Engineer: The target is a barstar (barnase inhibitor) domain-containing protein from Bacillaceae. Its site spans helices and loops, mixing acidic and hydrophobic side chains. The binder is a nanobody, numbered sequentially rather than by an antibody scheme.

Target: MSNEHESIIVIDVSNIYNAKELHLLLKEKLEFLDLYVENWDAFWDCITGFVCPLPNKMIFDGWSKFEKRLPRDTKIMKECLLDYNEEDRKDPEWKSEFLFN

Starting binder: QVQLQESGGGLVQAGGSLKLSCTASGLLSSLDEVGWFRQIARKKREFVASIYVAVDIPNYLDSVKGRFIISRDDAKNTLYLQMNSLKPEDTAVYYCAARRRPSRYYGDPPTIYWGQGTQVTVSS

Structure prediction before any mutation:
Amino acid sequence: MSNEHESIIVIDVSNIYNAKELHLLLKEKLEFLDLYVENWDAFWDCITGFVCPLPNKMIFDGWSKFEKRLPRDTKIMKECLLDYNEEDRKDPEWKSEFLFN
Amino acid sequence: QVQLQESGGGLVQAGGSLKLSCTASGLLSSLDEVGWFRQIARKKREFVASIYVAVDIPNYLDSVKGRFIISRDDAKNTLYLQMNSLKPEDTAVYYCAARRRPSRYYGDPPTIYWGQGTQVTVSS
């Protein structure tokens, strides 16, 4: 397991059509553990835990159409990502940048 | 609320072993994740190993797998890190860490507790 924030990860969501596909893509790209249960509480627990912090930069390709397909899930996911950088990330080195293309 | 105190650091020759201990003021069994981080001067803290408490599953940084063993003794309220086959690149201040999930779900930050750190120095 790596907790390094140095990398840039591109997450292509152009072919994601449901929540299950989204969670499986996130699990793969962010290297979540096999115990990952596919919901947003589990997502939050993983990215705020010790093993799977977010990379330094995340680029979501295909966002505008994806957002229309899954408006509830994209809203929740974006809120989690933005909250990741809030008060419990007191060390500036742990902050992440997000691009929604 | 939970206080963590590390011990067991020191100077050791490359190839040697050390066992770190971390004593907690609260129950380790009531936490969600407990673990060890390390910090080399002027770099951010690096994850080393952790245990997901509810399922007792250990996780390791790839470069320490097979050399380091994390364990805990709930009766003594103590977390351990057995470090074998030590290399000069393992030289760091080692921190005990613990976290508890917040009462609310996503978007609510976890509570994270840190120890004061113990120096491990591996000479070549």

Analyst: All structures and binding outcomes here come from computed predictions, not measurements. At the start, binder Glu33, Phe37, Phe47, Ser50, Ala97 and Arg99 surround target Phe50. In the binder's CDR3 loop, Arg99 and Arg101 form salt bridges with target Asp45, while Tyr106 lies against target Trp44.

Engineer: The first trial changes the binder's glycine 107 to alanine and proline 109 to tyrosine. What happens?

Analyst: Predicted affinity decreases. In CDR3, Tyr109 reaches target Glu87, but both positions lose their faint contact with target Trp44. Replacing a flexible glycine and a rigid proline together may disturb the loop's shape.

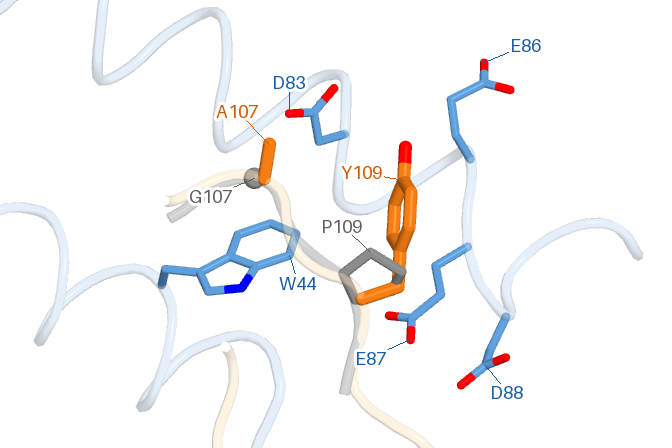
Proline 109 to tyrosine and glycine 107 to alanine near target Trp44 and Glu87, with old side chains gray, new ones orange and target residues blue. Each close-up shows one of several predicted models, with close polar atoms joined by dashes; the discussion ignores those that don't recur across predictions.

Engineer: What about arginine 104 to tyrosine and glycine 107 to arginine?

Analyst: This is predicted to bind more tightly and becomes the running best. In CDR3, Arg104 has no steady partner, whereas Tyr104 rests against target Trp44, Glu79, Cys80 and Asp83. It hydrogen-bonds to Asp83 and Glu79's backbone, and through its own backbone to target Asp41. Binder Arg107 adds a salt bridge to Asp83. Aromatic packing and charge pairing could both contribute.

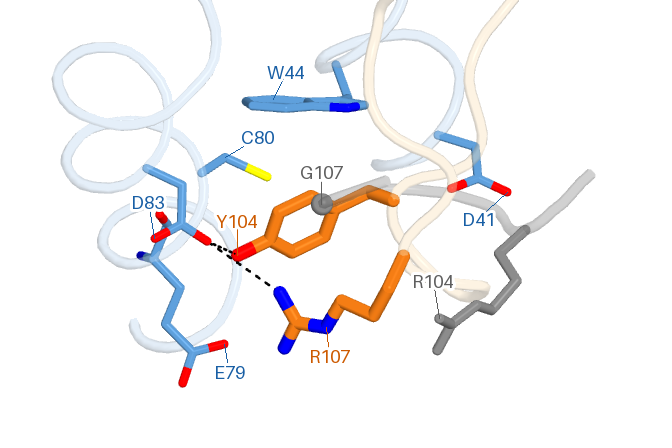
Arginine 104 to tyrosine and glycine 107 to arginine near target Trp44 and Asp83, with the old binder laid onto the new pose.

Engineer: Next come arginine 100 to tyrosine, tyrosine 104 to arginine and arginine 107 to glycine.

Analyst: Predicted affinity decreases sharply. Binder Arg104 forms salt bridges with target Glu79 and Asp83, but Gly107 loses its predecessor's bridge, and position 100 has no steady contact either way. Charge pairing at 104 apparently cannot make up for what is removed.

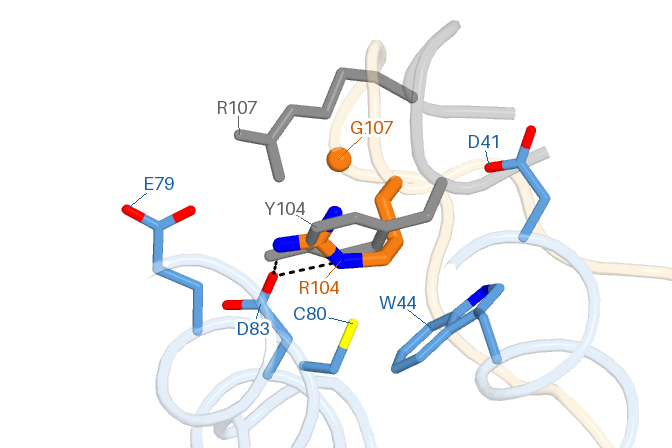
Tyrosine 104 to arginine and arginine 107 to glycine, with target Trp44, Glu79 and Asp83.

Engineer: And glutamate 33 to glutamine with isoleucine 57 to serine?

Analyst: That is far inferior by the score. In CDR1, Gln33 keeps glutamate's packing and hydrogen bond with target Phe50, and position 57 in CDR2 stays unengaged. Binder Tyr104 loses target Glu79 and binder Tyr52 loses target Leu35, but the contacts hardly explain so large a drop.

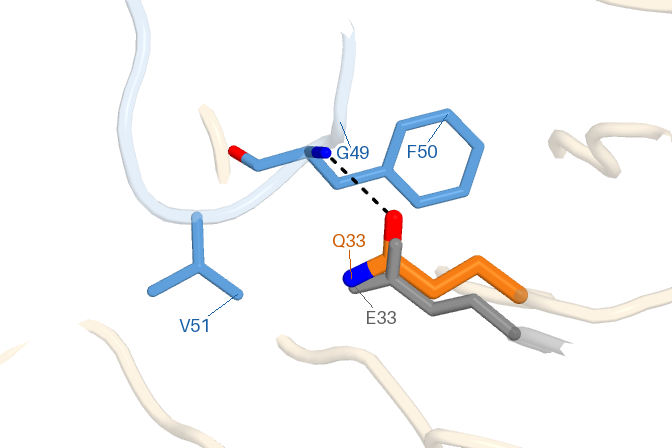
Glutamate 33 to glutamine beside target Gly49, Phe50 and Val51.

Engineer: How do valine 34 to isoleucine, serine 103 to valine and isoleucine 112 to leucine fare?

Analyst: Predicted affinity is about the same, so they are not kept. Binder Val103 lacks the hydroxyl that bonds to target Asp41, Leu112 eases away from target Phe50, and position 34 still only grazes it. New CDR3 backbone bonds to target Trp44 may compensate.

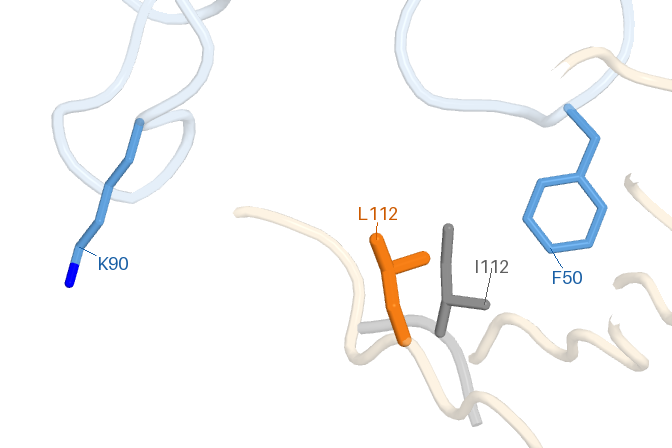
Isoleucine 112 to leucine, with target Phe50 and Lys90.

Engineer: Suppose the changes are arginine 107 to glycine, aspartate 108 to valine and threonine 111 to isoleucine.

Analyst: The design is roughly level by the score, and the running best stays. Binder positions 108 and 111 have little or no contact. Gly107 gives up the bridge to target Asp83 at no evident cost, suggesting that Tyr104 supplies most of the earlier gain.

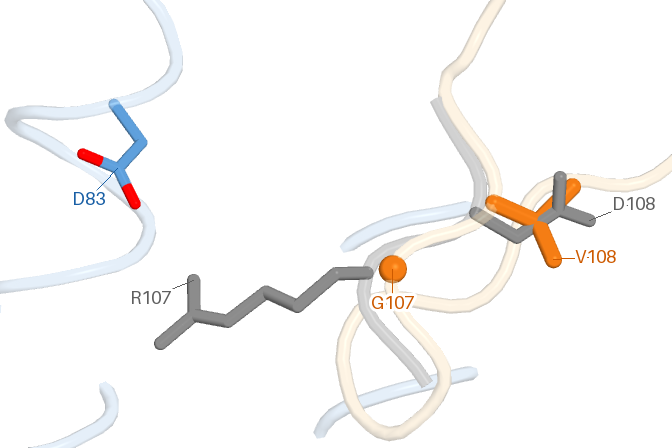
Aspartate 108 to valine and arginine 107 to glycine near target Asp83.

Engineer: What of asparagine 59 to arginine and serine 103 to asparagine?

Analyst: This variant is predicted to bind more weakly. In CDR2, Arg59 touches target Leu33 and Val51 as asparagine does, but brings a charge to those hydrophobic side chains. Binder Asn103 loses the hydrogen bond to target Asp41. Either could outweigh the contacts gained elsewhere.

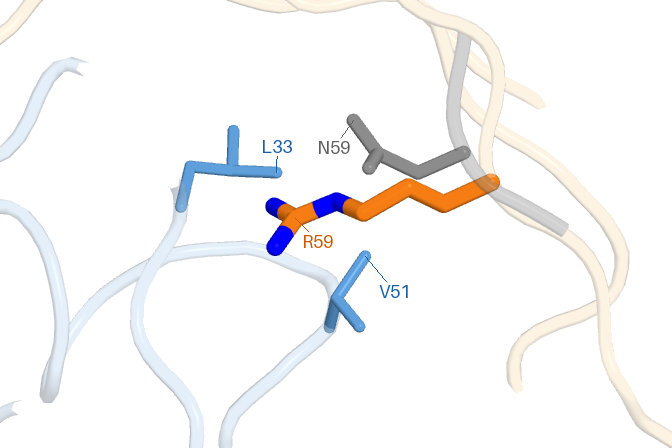
Asparagine 59 to arginine beside target Leu33 and Val51.

Engineer: The next trial has serine 50 to isoleucine and isoleucine 57 to valine.

Analyst: Predicted affinity decreases steeply, and no reliable binding arrangement emerges. Binder Ser50 sits directly against target Phe50, while Ile57 has no steady contact. A bulky, branched residue at binder position 50 may crowd the space that the target's ring occupies.

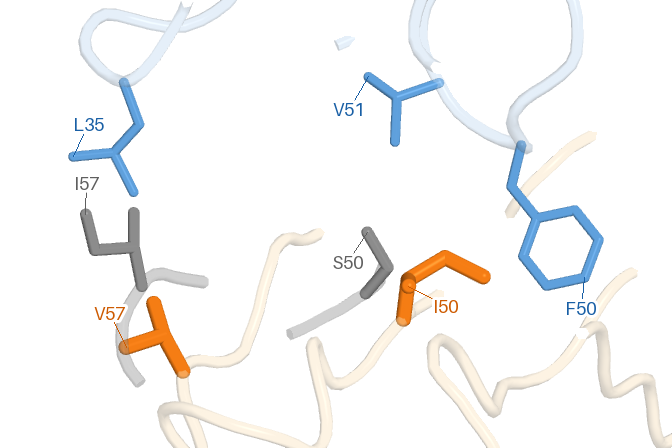
Serine 50 to isoleucine and isoleucine 57 to valine, with target Leu35, Phe50 and Val51.

Engineer: And arginine 101 to tyrosine with tyrosine 104 to methionine?

Analyst: By the score, that is greatly inferior. Binder Tyr101 bonds to the backbone of target Asp41 but forfeits the salt bridge to target Asp45. Binder Met104 only brushes Asp41 and leaves the patch around target Trp44, perhaps because a flexible chain substitutes poorly for a flat ring.

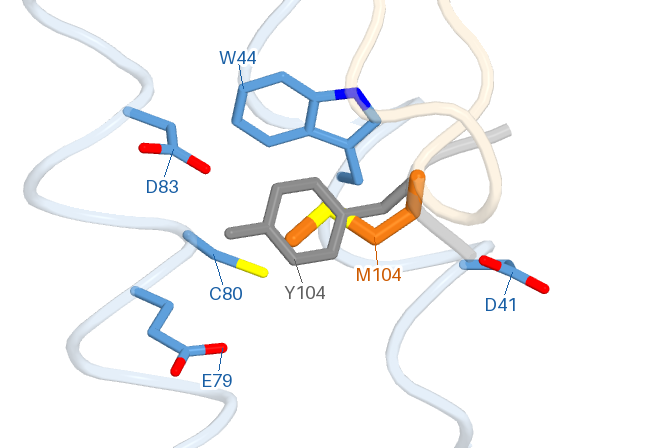
Tyrosine 104 to methionine, with target Asp41, Trp44 and Cys80.

Engineer: What follows from aspartate 32 to asparagine, aspartate 56 to asparagine and aspartate 108 to valine?

Analyst: Predicted affinity increases, and all three enter the running best. In CDR1, Asn32 gains a hydrogen bond to target Asp45, which an aspartate would tend to repel. Binder position 56 stays out of contact, and 108 still skims target Trp44. Shedding three negative charges near an acidic surface may also help, so the new bond cannot take sole credit.

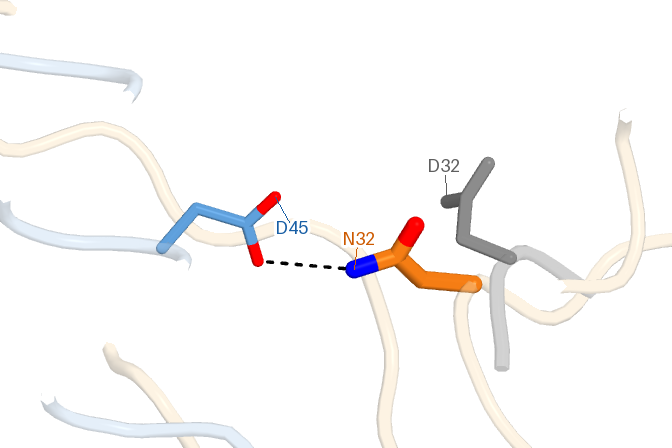
Aspartate 32 to asparagine beside target Asp45.

Engineer: Now take valine 55 to isoleucine and tyrosine 104 to phenylalanine.

Analyst: Predicted affinity hardly moves, and neither is carried forward. Binder Ile55 fits more closely against target Leu35. Binder Phe104 keeps the ring's packing while losing the hydrogen bond to target Asp83, which suggests that the ring matters more than the hydroxyl.

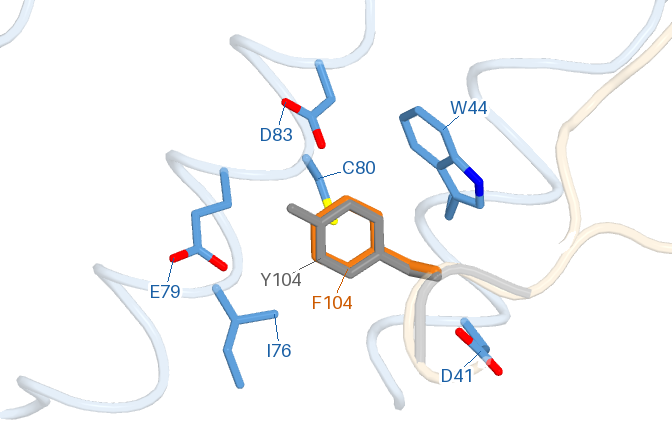
Tyrosine 104 to phenylalanine among target Trp44, Glu79, Cys80 and Asp83.

Engineer: How about isoleucine 57 to asparagine, alanine 98 to glutamate and arginine 99 to lysine?

Analyst: The result is predicted to bind much more weakly. Binder Lys99 preserves the bridge to target Asp45 and the contact with target Phe50, while positions 57 and 98 stay marginal, so the contacts offer no clear cause. Glu98 may place an unwelcome charge at the base of CDR3.

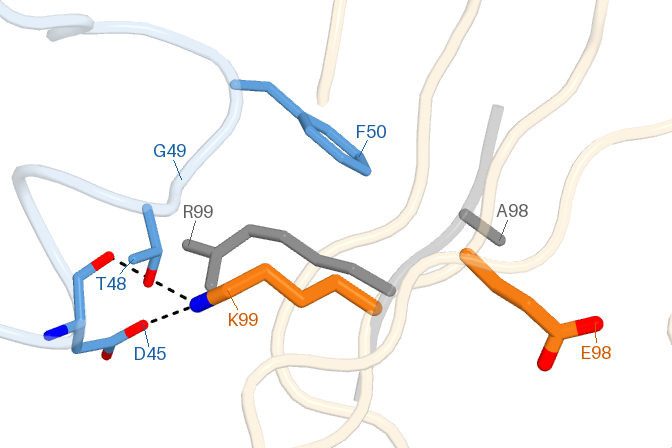
Arginine 99 to lysine and alanine 98 to glutamate, with target Asp45, Thr48 and Phe50.

Engineer: Then arginine 99 to tyrosine and tyrosine 105 to lysine?

Analyst: There is a large decrease in predicted affinity, with no dependable model of the complex. In the running best, Arg99 links target Asp45, Gly49 and Phe50, and Tyr105 lies against target Asp41. Tyrosine cannot form arginine's salt bridge, though either change might be responsible.

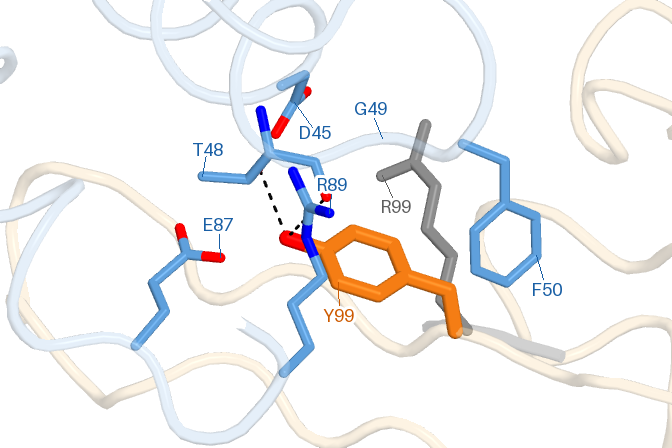
Arginine 99 to tyrosine, with target Asp45, Gly49 and Phe50.

Engineer: What do tyrosine 52 to leucine and proline 102 to valine do?

Analyst: They make the design inferior by the score. Binder Tyr52 rests on target Leu33, and binder Pro102 on target Trp44 and Asp45, whereas their replacements make only glancing contacts. Binder Tyr105 also loses target Asp41, so proline may help hold CDR3 in shape.

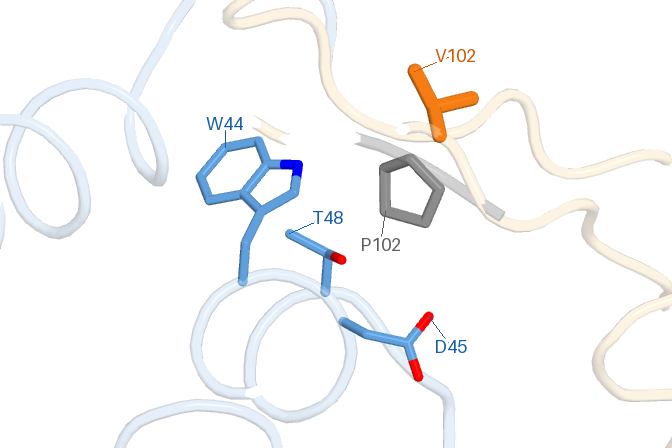
Proline 102 to valine beside target Trp44, Asp45 and Thr48.

Engineer: Another trial combines proline 102 to valine, tyrosine 104 to arginine and isoleucine 112 to tyrosine.

Analyst: It is predicted to bind more weakly. Binder Tyr112 adds hydrogen bonds to target Arg89 and the backbone of target Thr48, but Val102 and Arg104 both lose target Trp44. That loss, along with several hydrogen bonds to target Asp41 and Asp45, probably outweighs the gain.

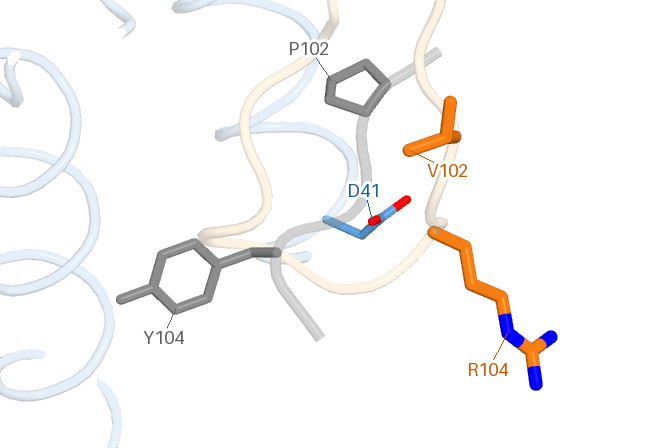
Tyrosine 104 to arginine and proline 102 to valine near target Asp41, with the old binder laid onto the new pose.

Engineer: And asparagine 32 to glutamine, glutamate 33 to lysine and tyrosine 105 to histidine?

Analyst: Predicted affinity decreases greatly, and the binder cannot be placed with confidence. The original residues hydrogen-bond to target Asp45, Phe50 and Asp41, respectively. Both trials replacing binder Glu33 fare badly, hinting that glutamate matters there, although neither isolates it.

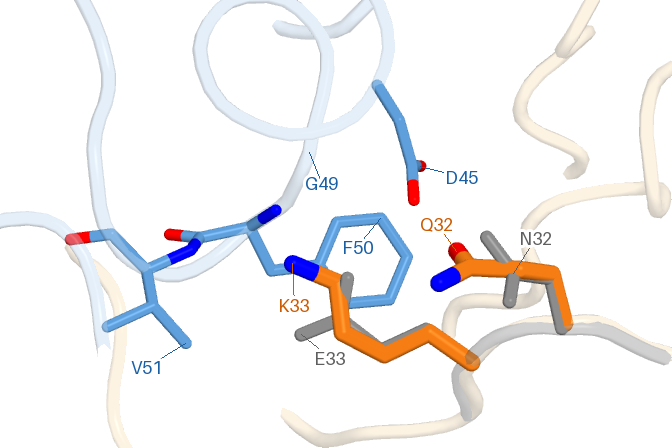
Glutamate 33 to lysine and asparagine 32 to glutamine near target Asp45 and Phe50, with the variant laid onto the earlier design's pose.

Engineer: What about isoleucine 57 to valine and proline 109 to alanine?

Analyst: Predicted affinity is essentially unchanged, so the running best stands. The smaller side chains lose only faint contacts with target Leu35 and Glu87. Since Val57 seems tolerated, binder Ile50 is the likelier cause of the drop when those two appear together.

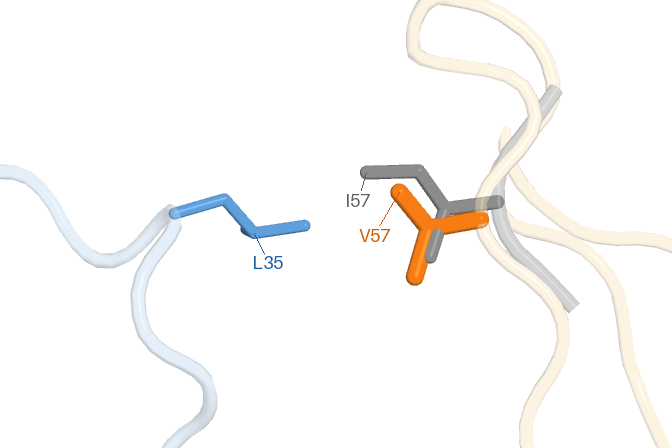
Isoleucine 57 to valine near target Leu35.

Engineer: Next are arginine 100 to tyrosine and proline 109 to arginine.

Analyst: This pair is superior by the score and joins the running best. Where proline only brushes target Glu87, binder Arg109 forms a salt bridge, which neither tyrosine nor alanine can offer. That plausibly explains the gain, though binder Tyr100, without a steady contact, could act indirectly.

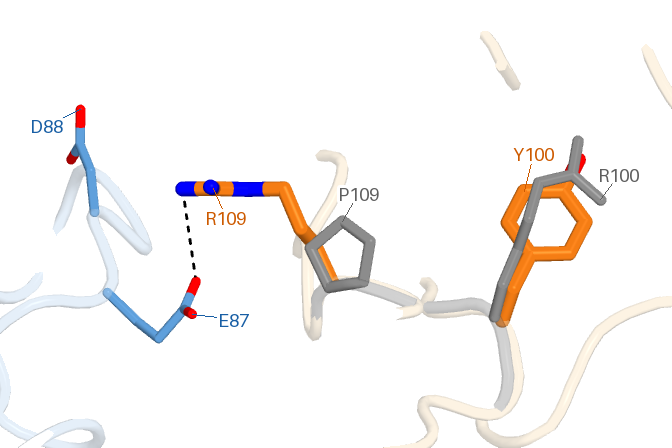
Proline 109 to arginine and arginine 100 to tyrosine, with target Glu87 and Asp88.

Engineer: And glycine 35 to aspartate, isoleucine 57 to threonine and tyrosine 104 to asparagine?

Analyst: That variant is predicted to bind far more weakly, with no trustworthy pose. Binder Asp35 would add bulk and charge beside target Phe50, and Asn104 removes the ring facing target Trp44. Both seem likelier causes than the peripheral change at binder position 57.

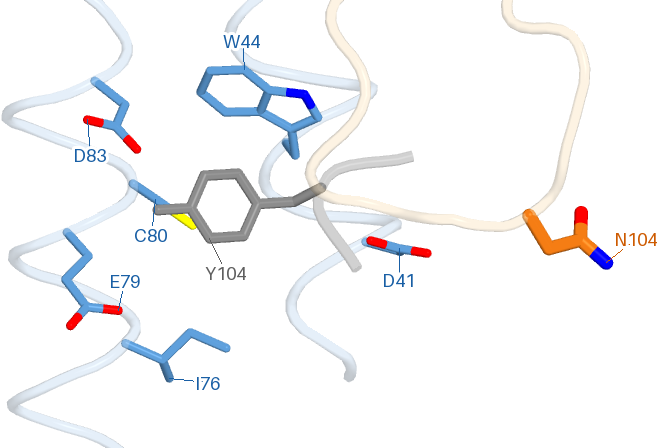
Tyrosine 104 to asparagine near target Trp44, Cys80 and Asp83, with the variant laid onto the earlier design's pose.

Engineer: Which design is best overall?

Analyst: The one carrying Asn32, Asn56, Tyr100, Tyr104, Arg107, Val108 and Arg109. It is predicted to bind far more tightly than the start, with moderate confidence in its modelled interface.

Final binder: QVQLQESGGGLVQAGGSLKLSCTASGLLSSLNEVGWFRQIARKKREFVASIYVAVNIPNYLDSVKGRFIISRDDAKNTLYLQMNSLKPEDTAVYYCAARYRPSYYYRVRPTIYWGQGTQVTVSS

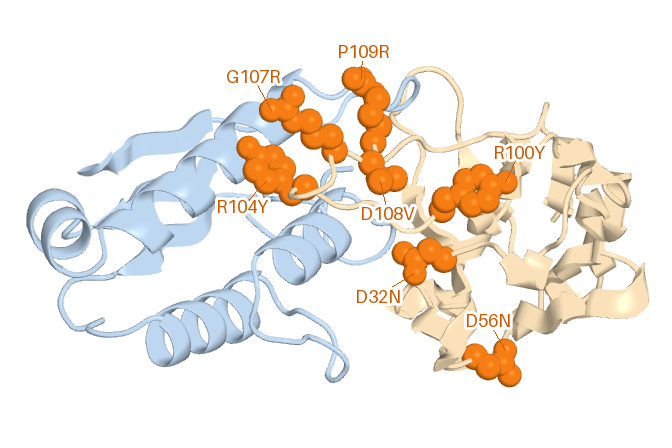
The final complex, with the target pale blue, the binder pale orange and side chains that differ from the start as orange spheres.

Engineer: So what does this target want from a binder?

Analyst: The predictions favor a close fit around two target rings. Target Phe50 is enclosed by binder Glu33, aromatic Phe37 and Phe47, small Ser50 and Ala97, and Arg99, which also pairs with target Asp45. Target Trp44 and its neighbours suit an aromatic ring at binder position 104, with Pro102 alongside. Around these, the target's acids favor hydrogen-bond donors or positive charge: binder Asn32 for Asp45, the backbone of binder positions 104 and 105 for Asp41, and binder Arg109 for Glu87.

Because the changes come in groups, individual preferences remain inferences. Still, the predictions argue against crowding binder positions 35 and 50, replacing Glu33 or Arg99, or trading the ring at 104 for a flexible or charged side chain, even one that adds salt bridges.